The target was beta-xylosidase.

Target sequence: MADVRLVLDRHQDGPDQRVDGEPADSTRHSLAQRPSSAGGAVEAPYLVYRGGYYYLFVSFDYCCRGTSSTYRVMVGRSTSITGPYTHRNGVRLTSGGGTEVLATHGNIHGPGHAALWADSDAWVMAYHYYTSSGSRLGINLVGWSSGWPALY

Starting nanobody, numbered sequentially along the chain like the target: QVQLQESGGGLVQAGDSLRLSCAASGRTDSVLTMGWFRQAPGKEREFVAGILLFNGSTHYADFVKGRFTISRDNVKNTVYLQMNSLKPEDTAVYYCAAGFAIRLGDLPFRANYWGQGTQVTVSS

Predicted structure:
Amino acid sequence: MADVRLVLDRHQDGPDQRVDGEPADSTRHSLAQRPSSAGGAVEAPYLVYRGGYYYLFVSFDYCCRGTSSTYRVMVGRSTSITGPYTHRNGVRLTSGGGTEVLATHGNIHGPGHAALWADSDAWVMAYHYYTSSGSRLGINLVGWSSGWPALY
Amino acid sequence: QVQLQESGGGLVQAGDSLRLSCAASGRTDSVLTMGWFRQAPGKEREFVAGILLFNGSTHYADFVKGRFTISRDNVKNTVYLQMNSLKPEDTAVYYCAAGFAIRLGDLPFRANYWGQGTQVTVSS
């Protein structure tokens, strides 16, 4: 089973404060998970805050197998950093949800391991993918429609 | 939309300590990470230390070697860099940086906002 978790200090609802002499216990929040029947992985979590939402980009399935690579970039969003992160149709990333942002197409195989940033007036995604000639770095602009990202 | 103000720089002698502060204002509820970079004359800006605001995880450049500590106060939006055992090679402008995007589990982060910098000069 593969999942993505966020670990937070257990003591507080507010600012990160600790009582002197007392260690904080951590709280684990499952953010994304693959059902065991899928047999696939979830990894490379990338978190972005934009427009009142936390966006969690993850890579489903497997990199690093040349043109047989099955990686794809999925996204969910939440108003809370601890989740739940959900597909635009409401299904959670922990329950088989996730909006597909990028997947194999043409000679681009298994794109994943996404990173995102805003540069001046544009959002950009970088990712790895595979061709018959080896691994490549992809870079695309990110558009936002109704609060959901798409590459173009 | 996030403003960062550094303070605490100055002239000190080798072996001294110095504590830098960075206060964030504006849309600070969106800030996921804060950290410090530095730039010496004629050199590229380089990462020093970073902290994830939501869980306190820290990361340091290799050259720090335990001499510097990044921390945050119990009130959000301010981070500190405690610099001990300062060397002339630490002379640089130190920049506070903040980000709203990060790979979970990795630092350093990609900065989205920068302060104007504070000079640290370490004399021999």
């Amino acid at each position: 089973m593969a999942d993505v978790r966020l670990v937070l200090d257990r003591h507080q609802d507010g600012p990160d404060q600790r009582v002197d002499g007392e260690p904080a216990d951590s709280t684990r929040h499952s953010l994304a998970q693959r059902p065991s029947s899928a047999g696939g992985a979830v990894e490379a979590p990338y978190l972005v805050y934009r427009g009142g939402y936390y966006y969690l980009f993850v890579s489903f399935d497997y990199c690093c197998r040349g043109t047989s690579s099955t990686y794809r970039v999925m996204v969910g969003r939440s108003t809370s950093i601890t989740g739940p992160y959900t597909h635009r149709n409401g299904v959670r990333l922990t329950s088989g949800g996730g909006t597909e942002v990028l997947a194999t197409h043409g000679n681009i195989h298994g794109p994943g391991h996404a990173a995102l940033w805003a540069d001046s007036d544009a959002w950009v995604m970088a990712y790895h993918y595979y061709t018959s000639s080896g691994s490549r770095l992809g870079i695309n602009l990110v558009g936002w429609s109704s609060g959901w990202p798409a590459l173009y | 939309q996030v403003q960062l103000q550094e303070s605490g720089g100055g002239l000190v002698q080798a072996g001294d300590s110095l504590r830098l502060s960075c206060a964030a204002s504006g849309r600070t509820d969106s800030v996921l990470t804060m950290g410090w970079f530095r730039q010496a004359p004629g050199k590229e800006r380089e990462f020093v230390a970073g902290i994830l605001l939501f869980n306190g995880s820290t990361h340091y450049a290799d050259f720090v070697k335990g001499r510097f500590t990044i921390s945050r106060d119990n009130v959000k939006n301010t981070v500190y860099l405690q610099m001990n055992s300062l060397k002339p090679e630490d002379t640089a402008v130190y920049y506070c940086a903040a980000g709203f995007a990060i790979r979970l589990g990795d630092l350093p982060f990609r900065a989205n906002y920068w302060g104007q910098g504070t000079q640290v000069t370490v004399s021999s």

All the structures and binding effects described here came from computation, and none was measured.

## Mutant 1: positions 54 and 103

The binder received glutamate in place of Phe54 (CDR2) and aspartate in place of Arg103 (CDR3). Phe54 had rested against the target's Leu6 and Ile81. Arg103 had lain along target Tyr46 and His113, hydrogen bonding to His113 and to the backbone of Ala44, His113 and Ala114. With both replacements, the complex was predicted to be less stable, so the starting design remained the parent.

The binder shifted. Glu54 hydrogen bonded to the target's Tyr54 and stayed beside Ile81 but left Leu6, while Asp103 kept only Tyr46. The binder's Asn55 also lost target Val7 and Leu8. Putting a charge on a hydrophobic patch may have been costly, though neither replacement was tested alone.

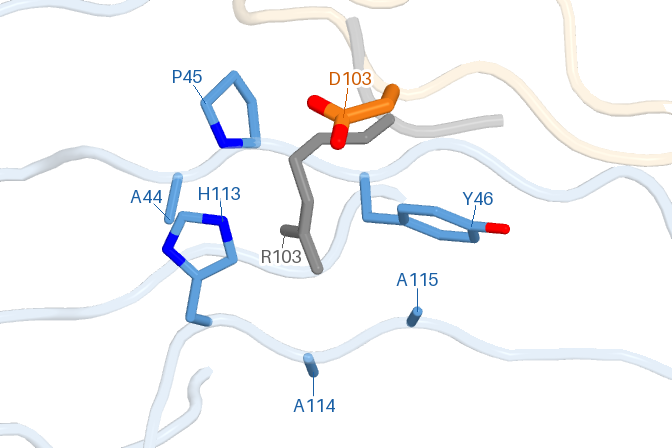
Aspartate in place of Arg103 near target Tyr46 and His113, with the old side chain gray, the new one orange and target residues blue. These views use one predicted model apiece and draw its polar contacts as dashes; the description keeps to bonds found in a majority of the models.

## Mutant 2: positions 33 and 100

Valine went in place of Thr33 (CDR1), which had no steady target contact, and tyrosine in place of Phe100 (CDR3). Phe100 had paired its backbone with target Tyr49 and set its ring against Ala118 and Trp123. The predicted outcome for binding was an improvement, and this mutant became the parent.

Tyr100 kept the pairing and the Trp123 contact and added a hydrogen bond to the backbone of Ala118. Tyrosine offers the same ring plus a hydroxyl, which plausibly explains the gain. Val33 stayed off the target but could have helped indirectly.

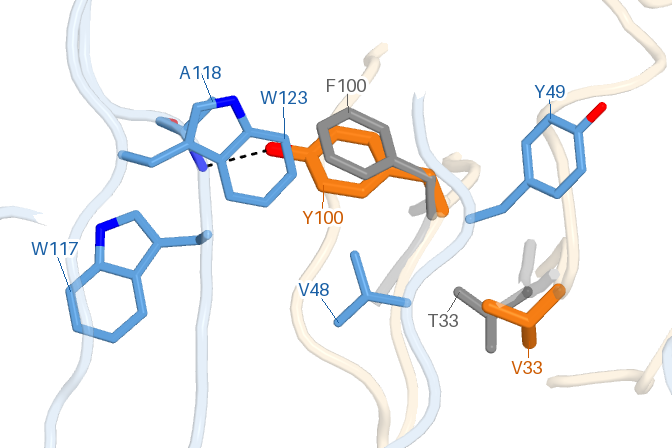
Tyrosine in place of Phe100 and valine in place of Thr33, with target Tyr49, Ala118 and Trp123.

## Mutant 3: positions 100 and 103

Next came proline in place of Tyr100 and aspartate in place of Arg103. The tyrosine had engaged target Tyr49, Ala118 and Trp123, and the arginine Ala44, Tyr46, His113 and Ala114. Predicted binding was much weaker, and the parent was kept.

Pro100 retained Tyr49 and Trp123 but lost the bond to Ala118, although the binder's Asn112 picked one up there. Asp103 touched only Tyr46. Giving up side-chain hydrogen bonds at both positions together may have been too much in this setting.

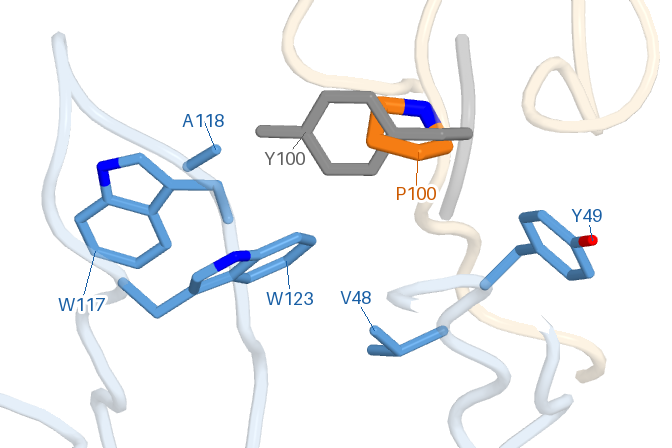
Proline in place of Tyr100, with target Tyr49, Ala118 and Trp123.

## Mutant 4: positions 57 and 100

This mutant had asparagine in place of Ser57, a CDR2 residue without a steady target contact, and serine in place of Tyr100, whose side chain had reached target Ala118 and Trp123. Binding was expected to decrease relative to the parent, which stayed.

Asn57 found no partner. Ser100 kept only the backbone pairing with Tyr49, and the neighboring binder residue Ala101 lost target Tyr46. A small polar side chain probably left the surface of Trp123 poorly covered.

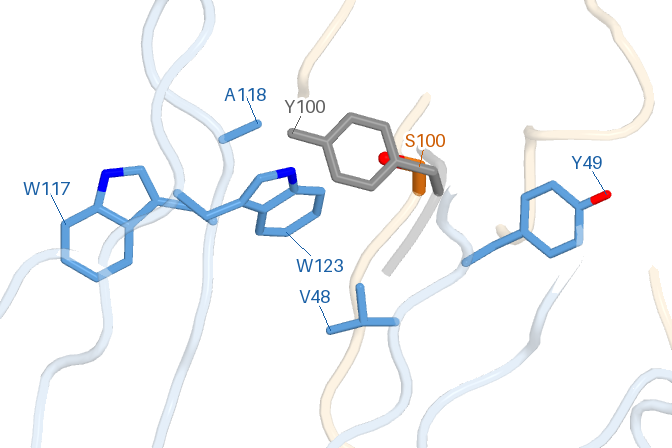
Serine in place of Tyr100, with target Tyr49, Ala118 and Trp123.

## Mutant 5: positions 102 and 103

Both replacements lay in CDR3: valine in place of Ile102, which had paired its backbone with target Leu47, and asparagine in place of Arg103, which had bonded to Ala44, His113 and Ala114. The binder's modelled hold on the target was weaker, so neither was carried forward.

Val102 preserved the pairing, whereas Asn103 merely leaned on Tyr46. The likeliest cost was that the shorter side chain gave up arginine's hydrogen bonds and nothing new made up for them.

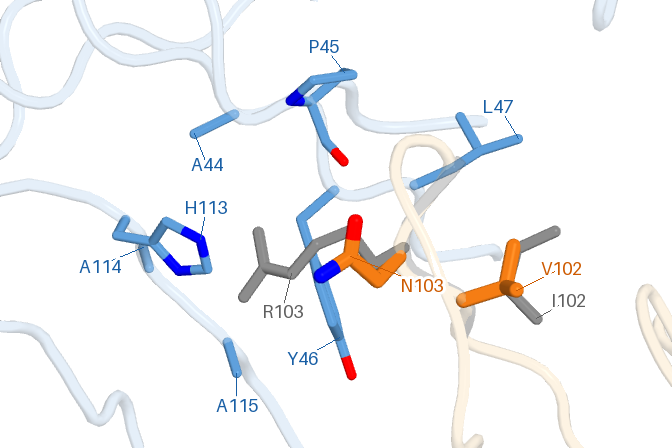
Asparagine in place of Arg103 and valine in place of Ile102, with target Tyr46, Leu47 and His113.

## Mutant 6: positions 54, 55 and 103

Tyrosine went in place of each of Phe54, Asn55 and Arg103. Phe54 had contacted target Leu6 and Ile81, Asn55 had touched Leu8 and bonded to the Val7 backbone, and Arg103 had reached past Tyr46 to Ala44, His113 and Ala114. Together they severely compromised predicted affinity and were dropped.

The binder moved, and its new Tyr54 only grazed the target's Tyr54 and Ile81. Tyr55 met Leu8, Ile81 and Thr82 but lost Val7. Tyr103 fitted against Tyr46 and the stretch from His113 to Ala115, bonding to the backbone there. Those contacts may not have repaid the unseating of CDR2.

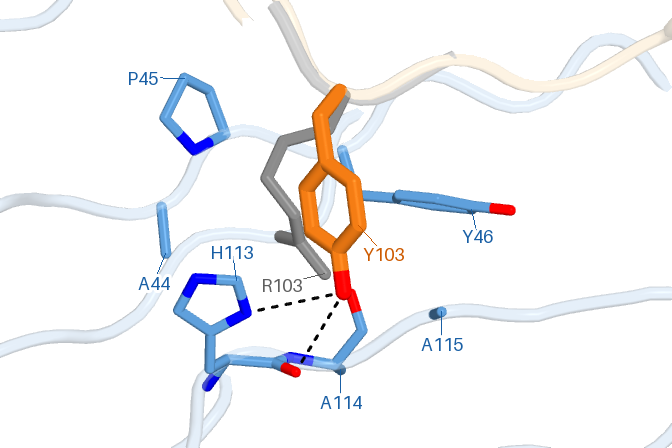
Tyrosine in place of Arg103, with target Tyr46, His113, Ala114 and Ala115.

## Mutant 7: positions 55, 100 and 101

The replacements were leucine in place of Asn55, isoleucine in place of Tyr100 and phenylalanine in place of Ala101. Asn55 had engaged target Val7 and Leu8, Tyr100 had engaged Tyr49, Ala118 and Trp123, and Ala101 had nestled against Tyr46 and Val48. The complex was predicted to be far less stable, and the parent stood.

No reliable binding arrangement emerged, so there were no new contacts to interpret. One guess is that a phenyl ring could not fit where alanine's methyl group had sat.

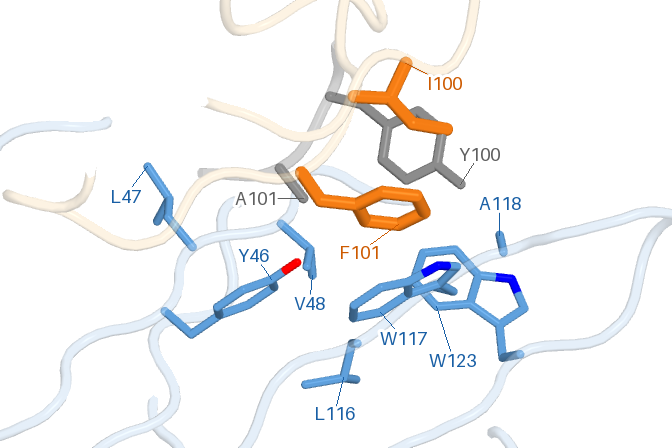
Phenylalanine in place of Ala101 and isoleucine in place of Tyr100, with target Tyr46, Val48 and Trp123.

## Mutant 8: positions 99, 100 and 102

CDR3 received alanine in place of Gly99, proline in place of Tyr100 and valine in place of Ile102. Gly99 had no steady target contact. The other two had paired with the target backbone at Tyr49 and Leu47, with Tyr100 also reaching Ala118 and Trp123. The computed result was an improvement in binding, giving a new parent.

Both pairings survived, Pro100 stayed against Trp123, and Ala99 remained off the target. The binder settled differently, bringing its Leu32 to target Val48, Phe54 to Leu47 and Ala101 to Trp123. Alanine and proline restrict backbone motion, so they may have held the loop in a shape that fitted more closely. Pro100 and Val102 had each appeared in a losing mutant, which suggests that the combination mattered.

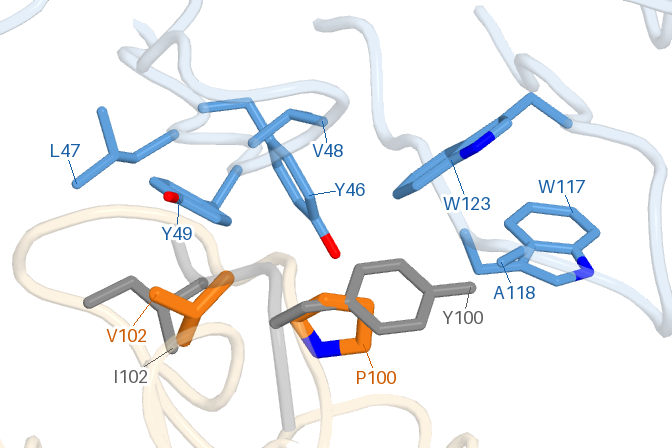
Proline in place of Tyr100 and valine in place of Ile102, with target Leu47, Tyr49 and Trp123.

## Mutant 9: positions 55, 103 and 110

This one carried glycine in place of Asn55, asparagine in place of Arg103 and proline in place of Arg110 (CDR3). Asn55 had contacted target Val7 and Leu8, Arg103 had bonded to Ala44, His113 and Ala114, and Arg110 had lain against Trp117. Binding was predicted to be far weaker, and the parent was retained.

In the shifted complex, Gly55 paired with the backbone of target Asp9, Asn103 touched only Tyr46, and Pro110 still met Trp117. The binder's Phe54 lost Leu6 and Leu47. Loosening both CDR2 and CDR3 probably accounted for the drop.

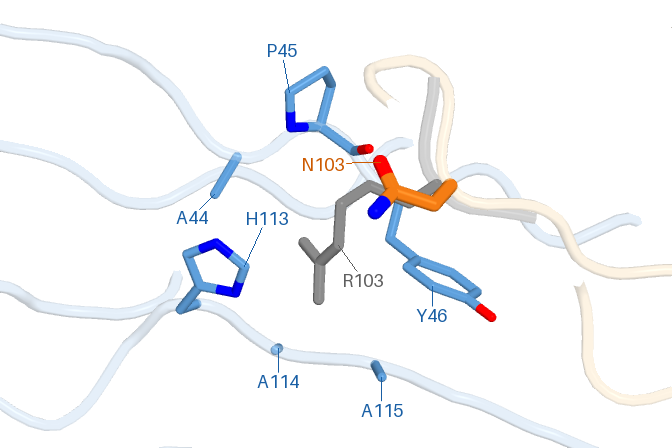
Asparagine in place of Arg103, with target Ala44, Tyr46, His113 and Ala114.

## Mutant 10: positions 100 and 102

Leucine went in place of Pro100, which had contacted target Tyr49 and Trp123, and tryptophan in place of Val102, the backbone partner of Leu47. Binding was expected to fall sharply relative to the parent, so both were discarded.

The new residues kept those contacts, but the binder shifted. Its Phe54 left target Leu47, Arg103 lost a hydrogen bond to His113, and Asn112 left Ala118. Added bulk, or the loss of proline's rigidity, may have disturbed the surrounding fit.

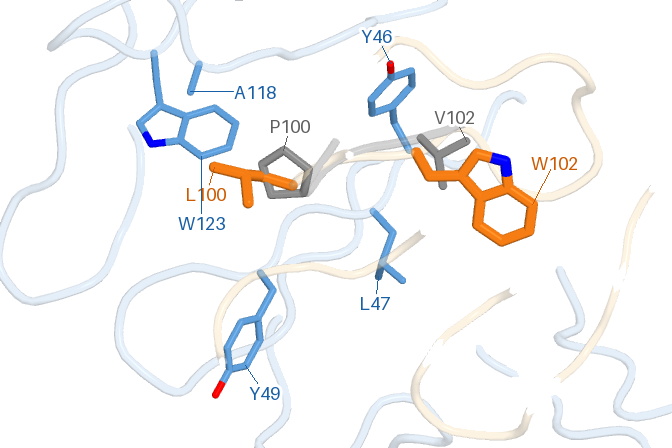
Leucine in place of Pro100 and tryptophan in place of Val102, with target Leu47, Tyr49 and Trp123.

## Mutant 11: positions 55 and 110

Here methionine stood in place of Asn55, which had engaged target Val7 and Leu8, and tyrosine in place of Arg110, which had rested on Trp117. The binder's predicted hold was essentially unchanged, and the parent stayed.

With some repositioning, Met55 traded its old contacts for Leu6, and Tyr110 took over Trp117. Hydrophobic contact may have offset the lost hydrogen bond, and an aromatic ring is a reasonable substitute for arginine against a tryptophan.

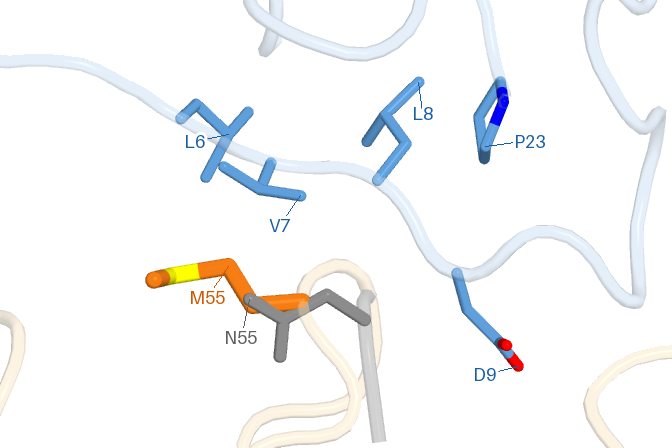
Methionine in place of Asn55, with target Leu6, Val7 and Leu8.

## Mutant 12: positions 32 and 54

The binder got threonine in place of Leu32 (CDR1) and asparagine in place of Phe54. Leu32 had sat among the target's Leu47, Val48, Tyr49 and Tyr54, and Phe54 among Leu6, Leu47 and Ile81. The pair badly compromised predicted affinity and was not kept.

The mutant could not be placed on the target with any confidence. Smaller, polar side chains presumably failed to cover the hydrophobic surface that the two residues had shared.

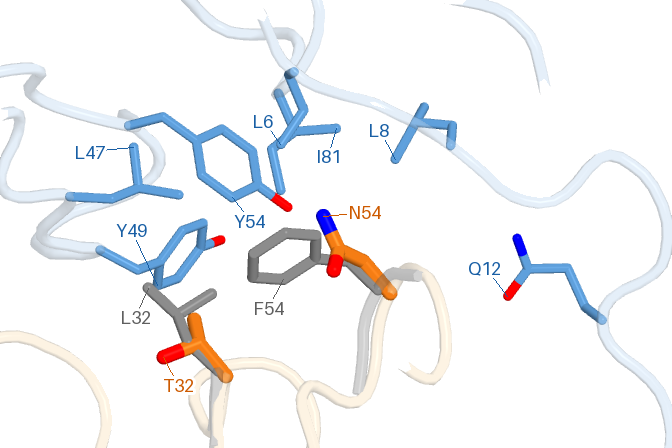
Threonine in place of Leu32 and asparagine in place of Phe54, laid onto the parent's pose beside target Leu6, Leu47, Tyr49 and Ile81.

## Mutant 13: positions 30 and 54

Alanine went in place of Ser30 (CDR1), which had touched target Tyr49, and tryptophan in place of Phe54, which had covered Leu6, Leu47 and Ile81. The modelled complex was about as stable as before, so the parent remained.

Both new residues kept those contacts, and Trp54 added a hydrogen bond to the Val7 backbone. The patch apparently had room for a larger, mostly nonpolar ring, though the extra bond brought no evident gain.

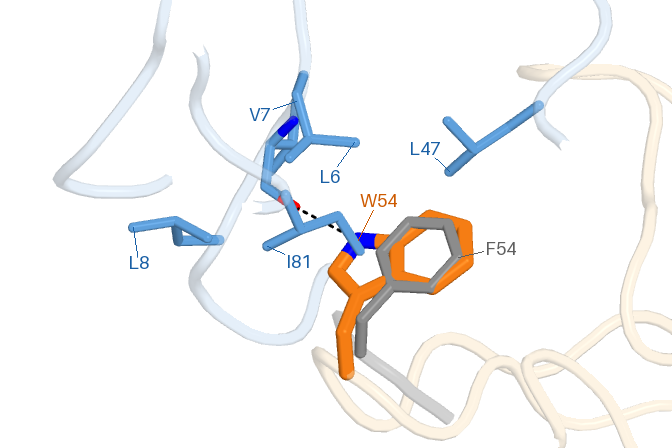
Tryptophan in place of Phe54, with target Leu6, Val7, Leu47 and Ile81.

## Mutant 14: positions 100, 102 and 110

The replacements were leucine in place of Pro100, alanine in place of Val102 and serine in place of Arg110. The old residues had contacted target Tyr49 and Trp123, Leu47, and Trp117, respectively. The predicted outcome was a steep decline, and the parent was kept.

The backbone pairings persisted, but Leu100 missed Trp123 and Ser110 had no steady partner. The binder's Phe54 and Asn112 also lost Leu47 and Ala118, respectively. Backbone bonds alone were probably insufficient without the surrounding side-chain contacts.

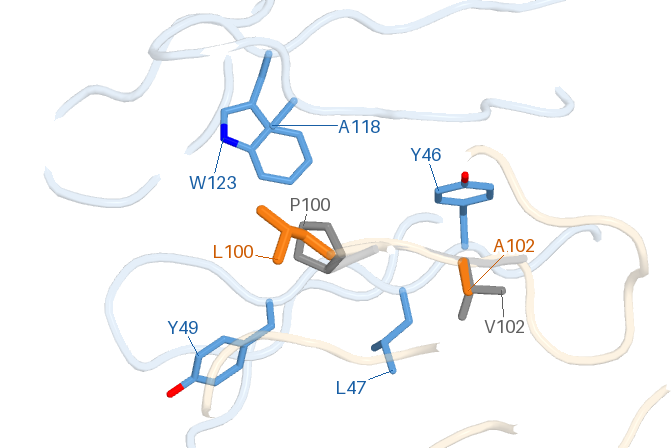
Leucine in place of Pro100 and alanine in place of Val102, with target Leu47, Tyr49 and Trp123.

## Mutant 15: positions 103 and 108

CDR3 received aspartate in place of Arg103 and arginine in place of Pro108. Arg103 had touched target Tyr46 and bonded to Ala44, His113 and Ala114, while Pro108 had no steady target contact. Predicted binding was stronger, and this mutant became the parent.

Asp103 kept only Tyr46, which Arg108 just brushed. The binder shifted so that its framework Arg72 formed a salt bridge with target Asp9, Asn55 also reached Asp9, and Phe54 reached Thr82. Meanwhile Ser30 left Tyr49 and Phe54 left Leu47. The new contacts may have compensated for the lost hydrogen bonds, though the edited residues' own contacts did not explain the gain. Aspartate at 103 had appeared in two losing mutants, so its effect seemed to depend on context.

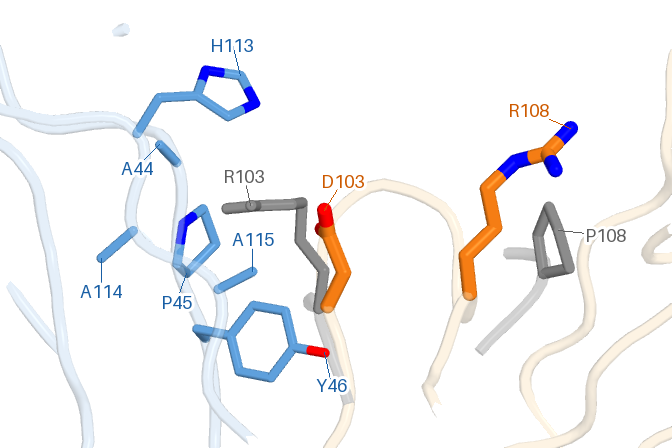
Aspartate in place of Arg103 and arginine in place of Pro108, with target Tyr46 and His113.

## What the predictions favored

Mutant 15 was the best design overall, with a confidently modelled interface and far better predicted binding than the start. It carried Val33, Ala99, Pro100, Val102, Asp103 and Arg108.

Final sequence: QVQLQESGGGLVQAGDSLRLSCAASGRTDSVLVMGWFRQAPGKEREFVAGILLFNGSTHYADFVKGRFTISRDNVKNTVYLQMNSLKPEDTAVYYCAAAPAVDLGDLRFRANYWGQGTQVTVSS

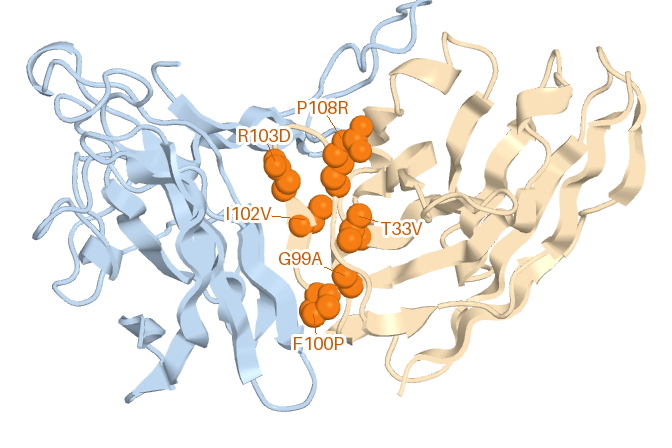
The whole final complex, with the target pale blue, the binder pale orange and side chains that differ from the start as orange spheres.

The predictions favored a CDR3 running along the target's edge, with binder positions 100, 102 and 104 pairing backbones with Tyr49, Leu47 and Pro45. Position 100 suited a ring against target Trp123, either tyrosine or, alongside Ala99 and Val102, proline. The best designs kept alanine at 101, valine or isoleucine at 102, and leucine at 104. Arginine or tyrosine at 110 covered target Trp117.

They also favored hydrophobic side chains at binder positions 32 and 54: leucine against target Leu47, Val48, Tyr49 and Tyr54, and phenylalanine or tryptophan against Leu6 and Ile81. At the rim, the binder's Asn55 bonded to target Val7, though methionine was tolerated, and Arg72 paired with Asp9. Arg103 was replaced profitably only by aspartate together with Arg108.

The things to avoid, each judged from mutants with several replacements, were polar residues at 32 and 54, bulky aromatics at 101 and 102, serine or leucine at 100, and shortening 103 or 110 without gaining contacts elsewhere.